The target was a DUF6916 domain-containing protein from Pseudomonadota.

Target sequence: MSLTLTQARAALDSGFVLDLTPPLTLWLREVNPVTGPGEAFSMIFHAPAEPALSQQTYRLRHETLGEQWLFLVPLSEGGEGAVYEALFNN

Starting antibody Fv, with VH and VL each numbered sequentially: VH: QVQLVQSGAEVKKPGASVKLSCKASGYDYESRYMNWVRQAPGQGLEWIGRIHTSLGLRSYAQKFQGRATLTADESTSTAYMELSSLRSEDTAVYFCARTEVSDSQIYLEYWGQGTLVTVSS VL: DIQMTQSPSSLSASVGDRVTITCRASQSISSFLNWYQQKPGKAPKLLIYAASTLQSGVPSRFSGSGSGTDFTLTISSLQPEDFATYYCQQSQGIRSTFGQGTKVEIK

Computed backbone of the complex, before any changes:
Amino acid sequence: MSLTLTQARAALDSGFVLDLTPPLTLWLREVNPVTGPGEAFSMIFHAPAEPALSQQTYRLRHETLGEQWLFLVPLSEGGEGAVYEALFNN
Amino acid sequence: QVQLVQSGAEVKKPGASVKLSCKASGYDYESRYMNWVRQAPGQGLEWIGRIHTSLGLRSYAQKFQGRATLTADESTSTAYMELSSLRSEDTAVYFCARTEVSDSQIYLEYWGQGTLVTVSS
Amino acid sequence: DIQMTQSPSSLSASVGDRVTITCRASQSISSFLNWYQQKPGKAPKLLIYAASTLQSGVPSRFSGSGSGTDFTLTISSLQPEDFATYYCQQSQGIRSTFGQGTKVEIK
């Protein structure tokens, strides 16, 4: 059900696909542990600047992890590529 | 519990700059977003900008682009807001507020006490 | 930037009254709408997030509703401690905005 830190690290530099028309691939570029109890971490995705995703939960498909429901927070905008963060507090 | 403690009141002349600080304690400061919000006397809340405190990625309200600069120092758990080319209209209480991300939601749960900046000739 | 328009700007009410405050966004913000209460000389306090979810410790007389562009904060039975200024805030995108505020005063 929820993604583990080990699974996320194994997926570094891989694509997560959002079913837009045309499909949008988000590339996982960082997995950062978060200090605290349990297994908290963040995932940093890079994508083309267009289309710009709003902040919400997206259903993403990954070739080995299957369907993943990720709440994406946009961190950048403008003509450069887009950056999104998903935070896991487990 | 998270506590945000802001630097003390400032008195500035028009044309000067001010740099305010906001120190976080208690909870994990990494992977959090620090917001800055101001309130002129008798006026409403005005969002200035937000910084991702570990990645340094910033966003600003259109009104403040070019004048406000947000920075953060992870080693001291302190965020900073610098506002340049001050005018009398910048007289306000400046708050820091931490974005919380929980259960696919985003909101400002923890606020600092506010710092009064007075701009007068 | 997304504009947030609150209505009314101020109102006078008595203890026990039902109070309704509205907030309208210039474009759809889904349910990324938060409500804050602020008393003079204090920092704002979060009341409601995600349009309708009550923050822990907030009395159940407060409720929120709406999605898209039109949102409402309701206080079912106004109490003496509820005389304050209320703000909505959109938190959908990379840039946030507050409404101009609604001051609730003693009649």

All the structures and binding outcomes here were computed, and none was measured.

## Trial 1

With VH Ile106Val and VL Gly93Ser, estimated affinity stayed close to that of the starting design, which remained our template, the best design so far. In CDR-H3, the smaller valine still lay against target Gln55 and also met Phe71. In CDR-L3, serine lost glycine's faint contact with target Gln55 and Pro74.

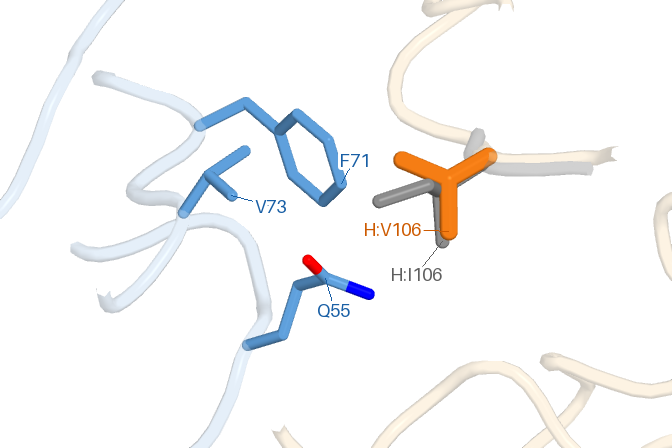
VH Ile106Val near target Gln55, Phe71 and Val73, with the old side chain gray, the new one orange and the target blue. These views use one predicted model apiece and draw its polar contacts as dashes; the description keeps to bonds found in a majority of the models.

## Trial 2

In the variant with VH Arg50Met and Ile106Arg, the predicted interaction was greatly weakened. Arg50 in CDR-H2 had hydrogen-bonded to the backbone of target Pro74, and Ile106 had rested on target Gln55. No reliable pose emerged, but methionine's inability to donate that bond, or the new charge at 106, may have mattered.

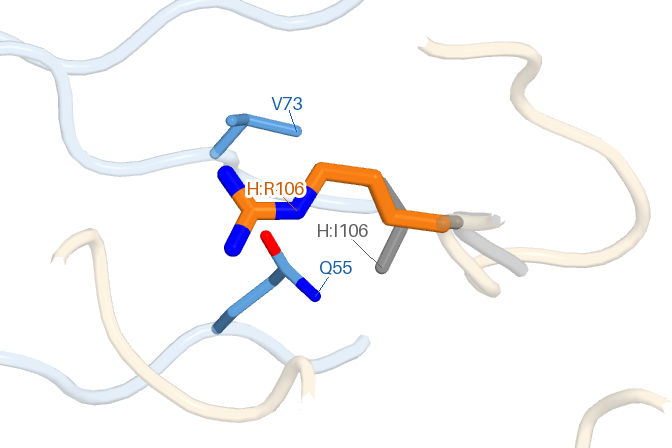
VH Ile106Arg, overlaid on the template's pose, near target Gln55 and Val73.

## Trial 3

Introduced together, VH Leu57Tyr and VL Arg95Pro severely impaired predicted binding. Tyrosine in CDR-H2 kept leucine's contacts with target Leu75 and Val83, adding Gly78 and a hydrogen bond to His46. Proline, however, removed the salt bridge from CDR-L3 to target Glu77, and the antibody sat differently. The new contacts apparently could not compensate.

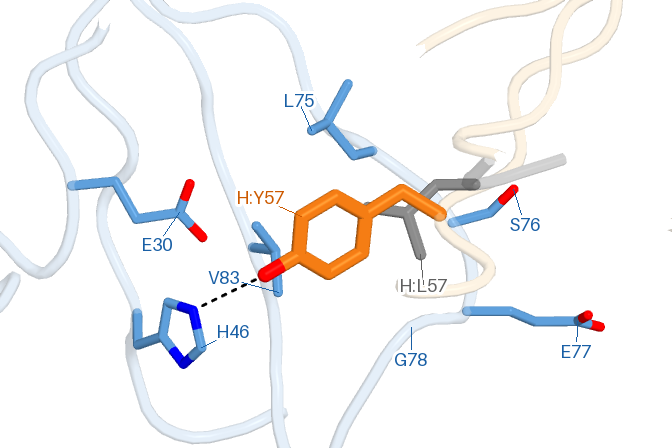
VH Leu57Tyr among target His46, Leu75, Gly78 and Val83.

## Trial 4

When VH His52Tyr and VL Phe32Lys were introduced, the modelled complex was much weaker. His52 had touched target Leu75 and hydrogen-bonded to Glu85, while Phe32 in CDR-L1 had covered target Gln55 and Phe71. The variant could not be placed with confidence, so crowding by tyrosine and lost aromatic packing were only plausible explanations.

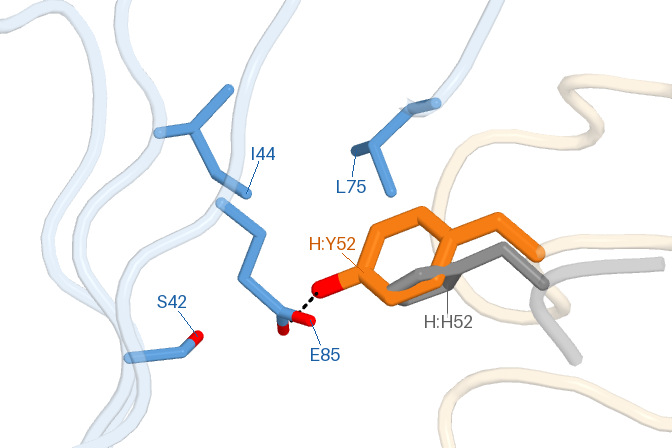
VH His52Tyr beside target Ser42, Ile44, Leu75 and Glu85.

## Trial 5

For VH Ser54Arg, the computation gave tighter binding. Serine in CDR-H2 had made no consistent contact, whereas arginine formed a salt bridge with target Glu30. Its length and positive charge probably let it use a carboxylate that had been out of reach. This variant became the template.

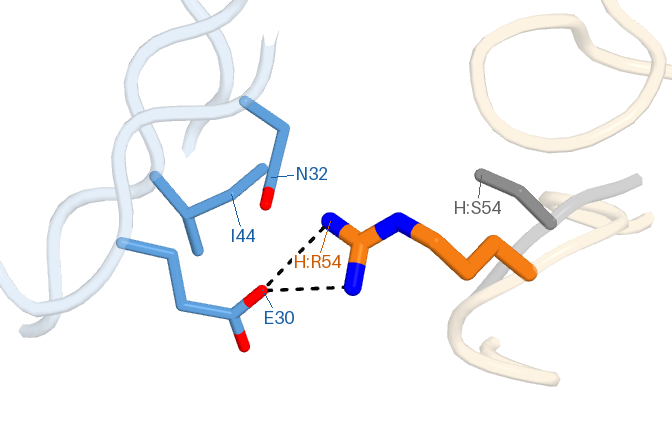
VH Ser54Arg with target Glu30, Asn32 and Ile44.

## Trial 6

With VH Arg50Pro and VL Ser91His, affinity was estimated to be far below the template's. Arg50 had bonded to target Pro74, and the backbone of Ser91 to target Gln55. There was no trustworthy pose to inspect, though proline could not supply arginine's bond, and either replacement might have distorted its loop.

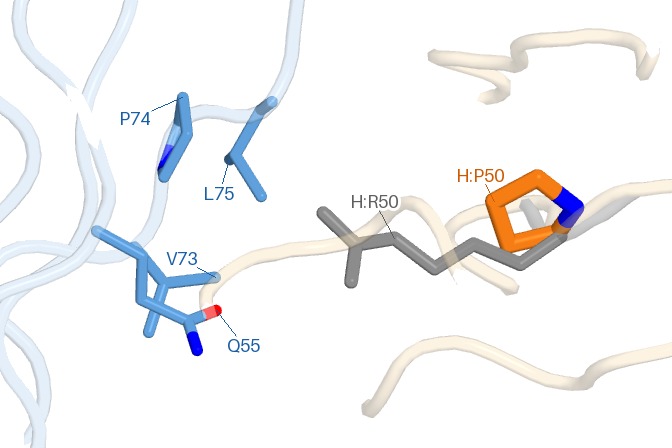
VH Arg50Pro, overlaid on the template's pose, near target Val73, Pro74 and Leu75.

## Trial 7

In the variant with VH His52Gln and Leu57Ser, the computed interaction was sharply weakened. Glutamine preserved histidine's contacts with target Leu75 and Glu85. Serine kept target Leu75 but lost Val83, while VH Tyr27 gained target Pro37. Reduced hydrophobic cover at 57 seemed the likelier cause, although the replacements were not tested separately.

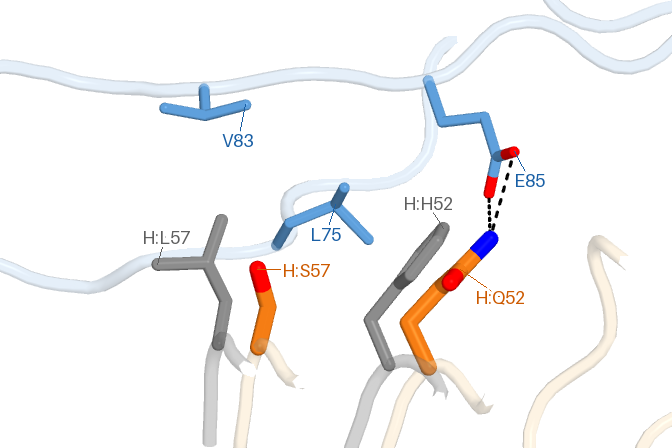
VH His52Gln and Leu57Ser with target Leu75, Val83 and Glu85.

## Trial 8

Placed in the template, VH Arg58Ser and VL Ile94Leu improved predicted binding, and both were carried forward. Position 58 stayed peripheral, grazing target Glu77 instead of Leu75. Leucine in CDR-L3 lay along target Pro74 to Glu77, as isoleucine had, and VH Tyr27 picked up target Pro37. Leucine's branching may have fitted better, but such similar contacts did not settle which replacement helped.

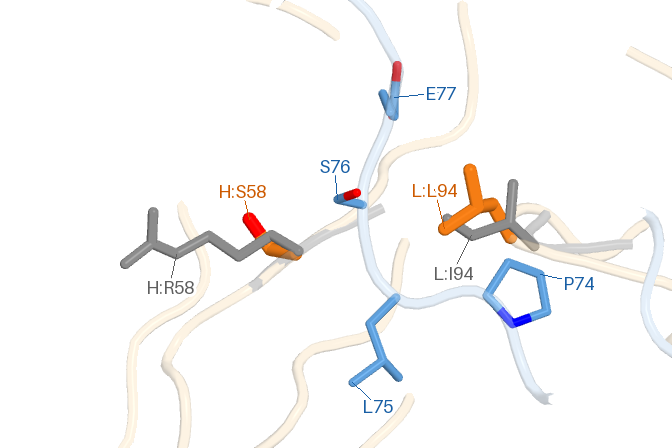
VL Ile94Leu and VH Arg58Ser by target Pro74 to Glu77.

## Trial 9

When VH Arg50Leu and Ile106Ala went in, the predicted complex was far weaker. Leucine had no side-chain donor for the backbone of target Pro74, and alanine offered less surface for target Gln55. Either might have contributed, but the variant's placement was too uncertain to tell.

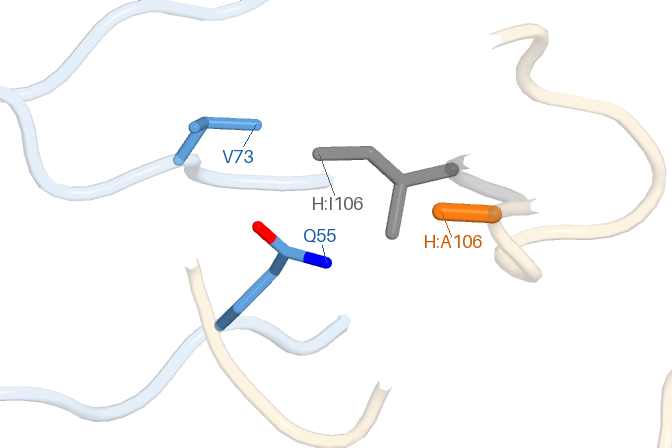
VH Ile106Ala near target Gln55 and Val73.

## Trial 10

For VH Val101Ala with VL Leu94Phe, computed binding was much weaker. Alanine in CDR-H3 gave up valine's contacts with target Phe71 and Leu87, perhaps leaving a hydrophobic gap. Phenylalanine kept target Leu75 to Glu77 but lost Pro74. VH Tyr27 and Ile106 also lost their packing, though VH Glu30 gained a hydrogen bond to the backbone of target Thr35.

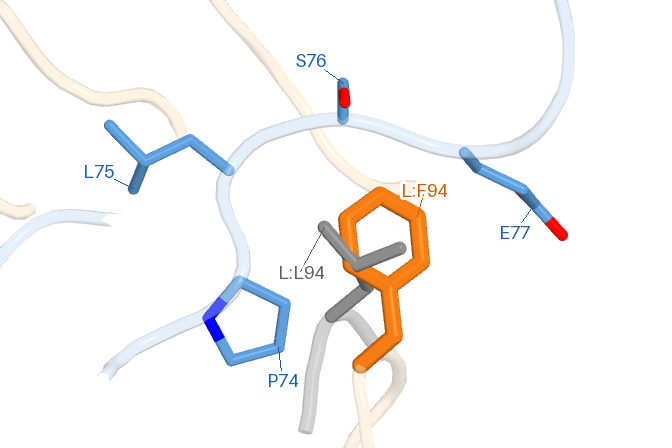
VL Leu94Phe alongside target Pro74 to Glu77.

## Trial 11

With VH Tyr29Arg and Arg50Tyr, estimated affinity was lower than the template's. In CDR-H1, Arg29 kept target Pro37 and bonded to its backbone, but lost Val34 and Gly36. Tyr50 bonded to the target backbone at Leu75 instead of Pro74. VH Arg54 also lost its salt bridge, which may have outweighed the contacts gained.

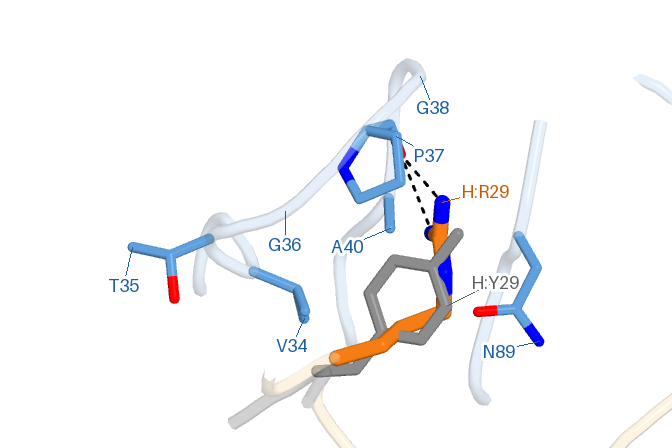
VH Tyr29Arg near target Val34, Gly36 and Pro37.

## Trial 12

In the variant with VH Asp28Tyr and VL Leu94Ala, the modelled interaction was weakened. Position 28 only brushed the target around Thr35, before and after. Alanine at 94 reached just Glu77 of the target loop that leucine had covered, suggesting that it was too short.

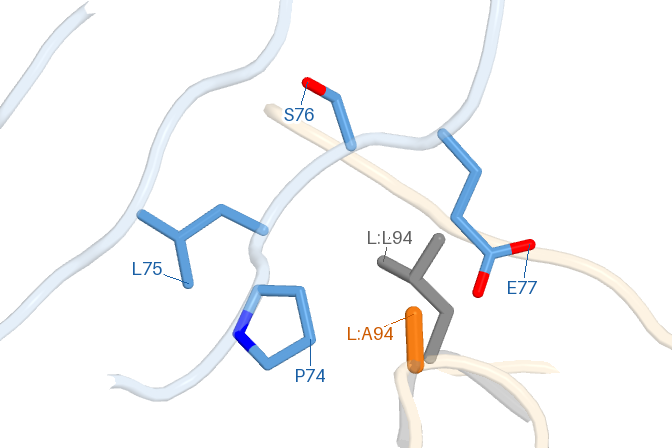
VL Leu94Ala beside target Pro74 to Glu77.

## Trial 13

The reversions VH Arg54Ser and VL Leu94Ile strongly impaired predicted binding. Serine gave up the salt bridge to target Glu30, a likely cost given trial 5. Isoleucine touched the same target residues as leucine, though the nearby backbone of VL Gln92 lost its hydrogen bond to target Gln55.

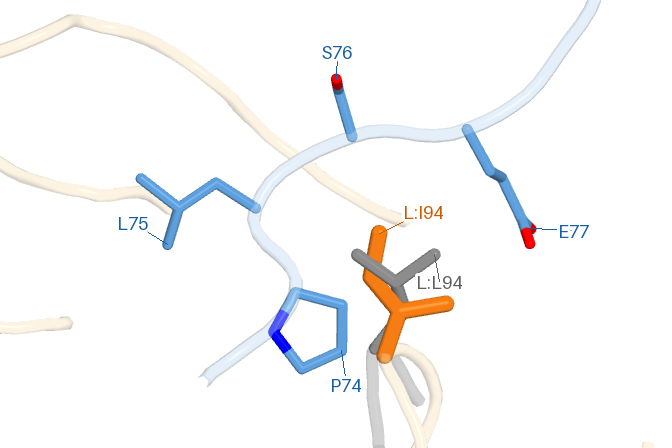
VL Leu94Ile against target Pro74 to Glu77.

## Trial 14

When VH Leu57Asn and VL Leu94Phe were introduced, the computed complex was much weaker. Asparagine kept target Leu75 but traded Val83 for a hydrogen bond to Ser76. Phenylalanine retained leucine's partners, while VH Val101 came away from target Phe71. As in trial 7, a polar residue at 57 may have suited the hydrophobic patch poorly, but the bulkier ring at 94 could also have hurt.

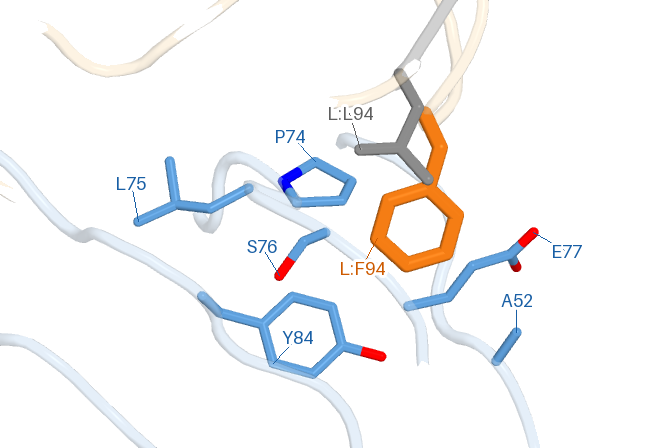
VL Leu94Phe with target Ala52, Pro74 to Glu77, and Tyr84.

## Trial 15

For VH Tyr29Ser with Ile106Thr, the computation gave far weaker binding. Tyrosine had spread over target Val34, Gly36 and Pro37, and serine held none of them. Threonine swapped packing on target Gln55 for a hydrogen bond to it. Both replacements removed nonpolar surface, a loss that bond apparently did not repay.

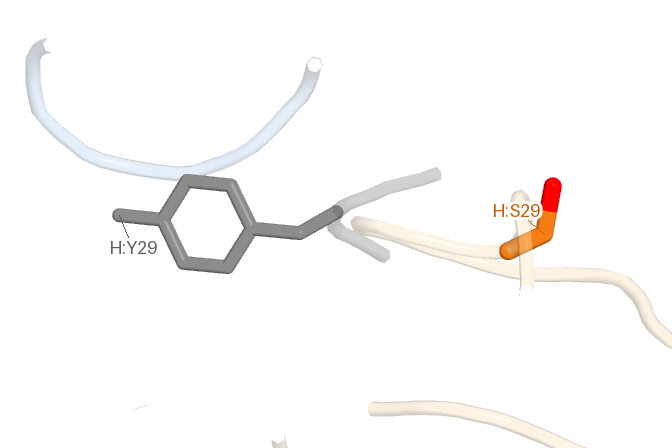
VH Tyr29Ser, with the template overlaid on the new pose and no target residue near enough to draw.

## Trial 16

With VH Tyr33Leu and Ile106Val, affinity was estimated to be higher than the template's, and both were kept. Tyr33 in CDR-H1 had pressed on target Val73 and Leu75 and hydrogen-bonded to Glu85, whereas leucine only skimmed them. Position 106 shifted from target Gln55 to Phe71.

Elsewhere, VH Arg32 gained a hydrogen bond to the backbone of target Pro33, and VH Arg54 gained one to target Asn32, while VH Tyr27 lost its packing. The benefit may therefore have come from the loops settling differently.

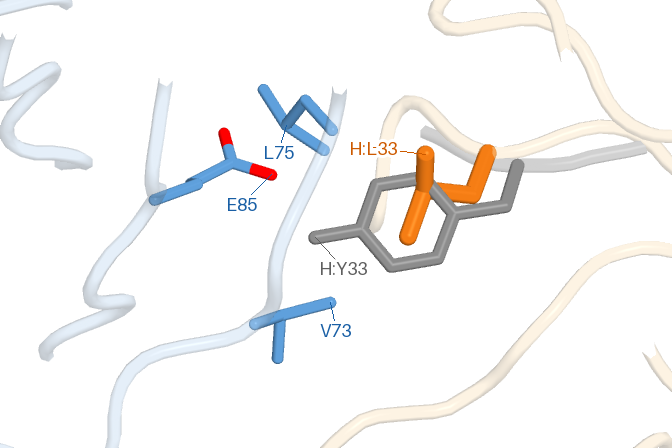
VH Tyr33Leu facing target Val73, Leu75 and Glu85.

## Trial 17

Introduced into this template, VH Leu33Phe and Arg50His greatly impaired predicted binding. Phenylalanine made fuller contact with target Leu75, but histidine lost the bond to target Pro74, probably for lack of reach. VH Arg32 also released target Pro33, although VH Tyr27 now met target Thr35 and Gly36.

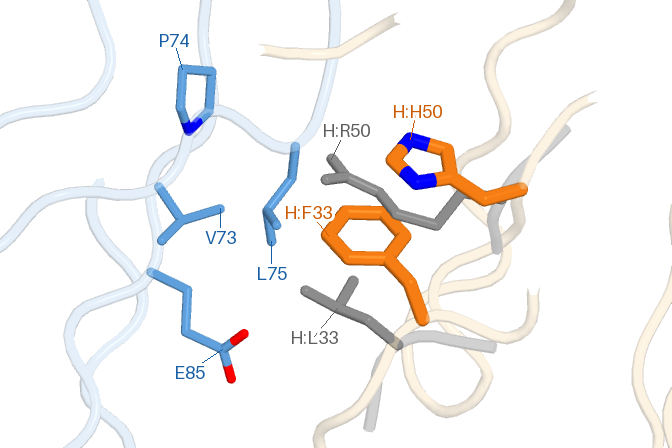
VH Leu33Phe and Arg50His with target Val73, Pro74, Leu75 and Glu85.

## Trial 18

When VL Gly93Ser was introduced alone, the modelled complex was weaker. Glycine's light touch on target Gln55 and Pro74 disappeared, and neighbouring VL Leu94 lost target Ser76. Glycine's flexibility may have helped position CDR-L3. In trial 1, the accompanying VH Ile106Val or the different template could have hidden this cost.

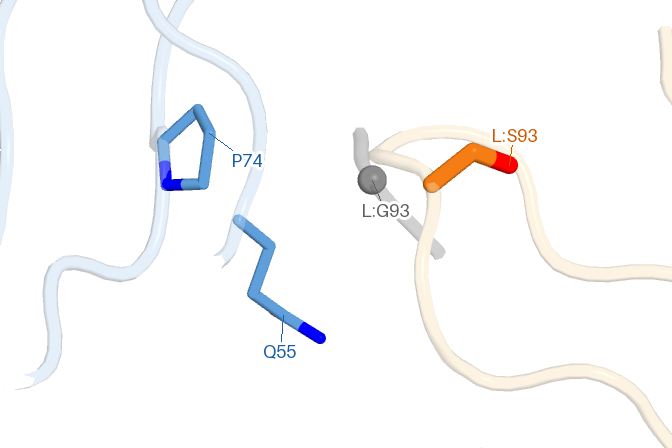
VL Gly93Ser near target Gln55 and Pro74.

## The resulting design

The best design came from trial 16, with predicted binding far better than at the start. It carried VH Tyr33Leu, Ser54Arg, Arg58Ser and Ile106Val, together with VL Ile94Leu.

Final sequence: VH: QVQLVQSGAEVKKPGASVKLSCKASGYDYESRLMNWVRQAPGQGLEWIGRIHTRLGLSSYAQKFQGRATLTADESTSTAYMELSSLRSEDTAVYFCARTEVSDSQVYLEYWGQGTLVTVSS VL: DIQMTQSPSSLSASVGDRVTITCRASQSISSFLNWYQQKPGKAPKLLIYAASTLQSGVPSRFSGSGSGTDFTLTISSLQPEDFATYYCQQSQGLRSTFGQGTKVEIK

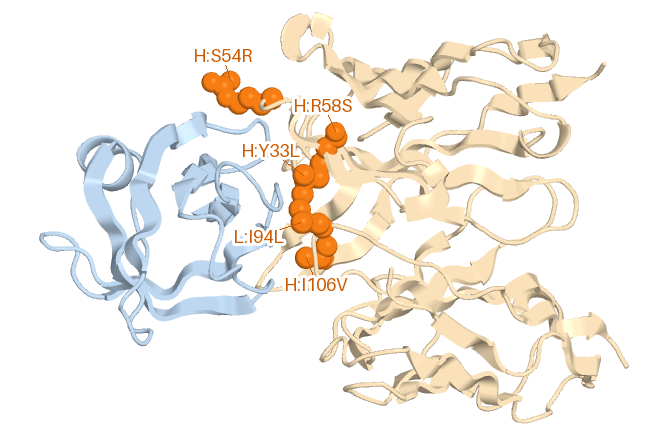
The final complex, with the target pale blue, the binder pale orange and the side chains that differ from the start as orange spheres.

So what did this target want from a binder? The predictions favored aliphatic side chains of moderate size on its nonpolar surfaces: VH Leu57 on target Leu75 and Val83, VH Val101 and Val106 on target Phe71, and VL Leu94 along target Pro74 to Glu77. Aromatic packing came from VL Phe32 on target Gln55 and Phe71, and from VH Tyr29, which ended up on target Leu87 and Asn89.

Around that packing, they favored donors and positive charges with sufficient reach: VH Arg54 for target Glu30, VL Arg95 for target Glu77, VH His52 for target Glu85, and VH Arg50 for the backbone of target Pro74. The hydrogen bond from VH Tyr33 was dispensable, at least alongside VH Val106.

The predictions argued against replacing VH Arg50, shrinking VH 29 or 101, making VH 57 polar, or putting alanine or phenylalanine at VL 94. Those warnings all came from paired replacements. Only the preferences for arginine at VH 54 and glycine at VL 93, each over serine, were seen in isolation.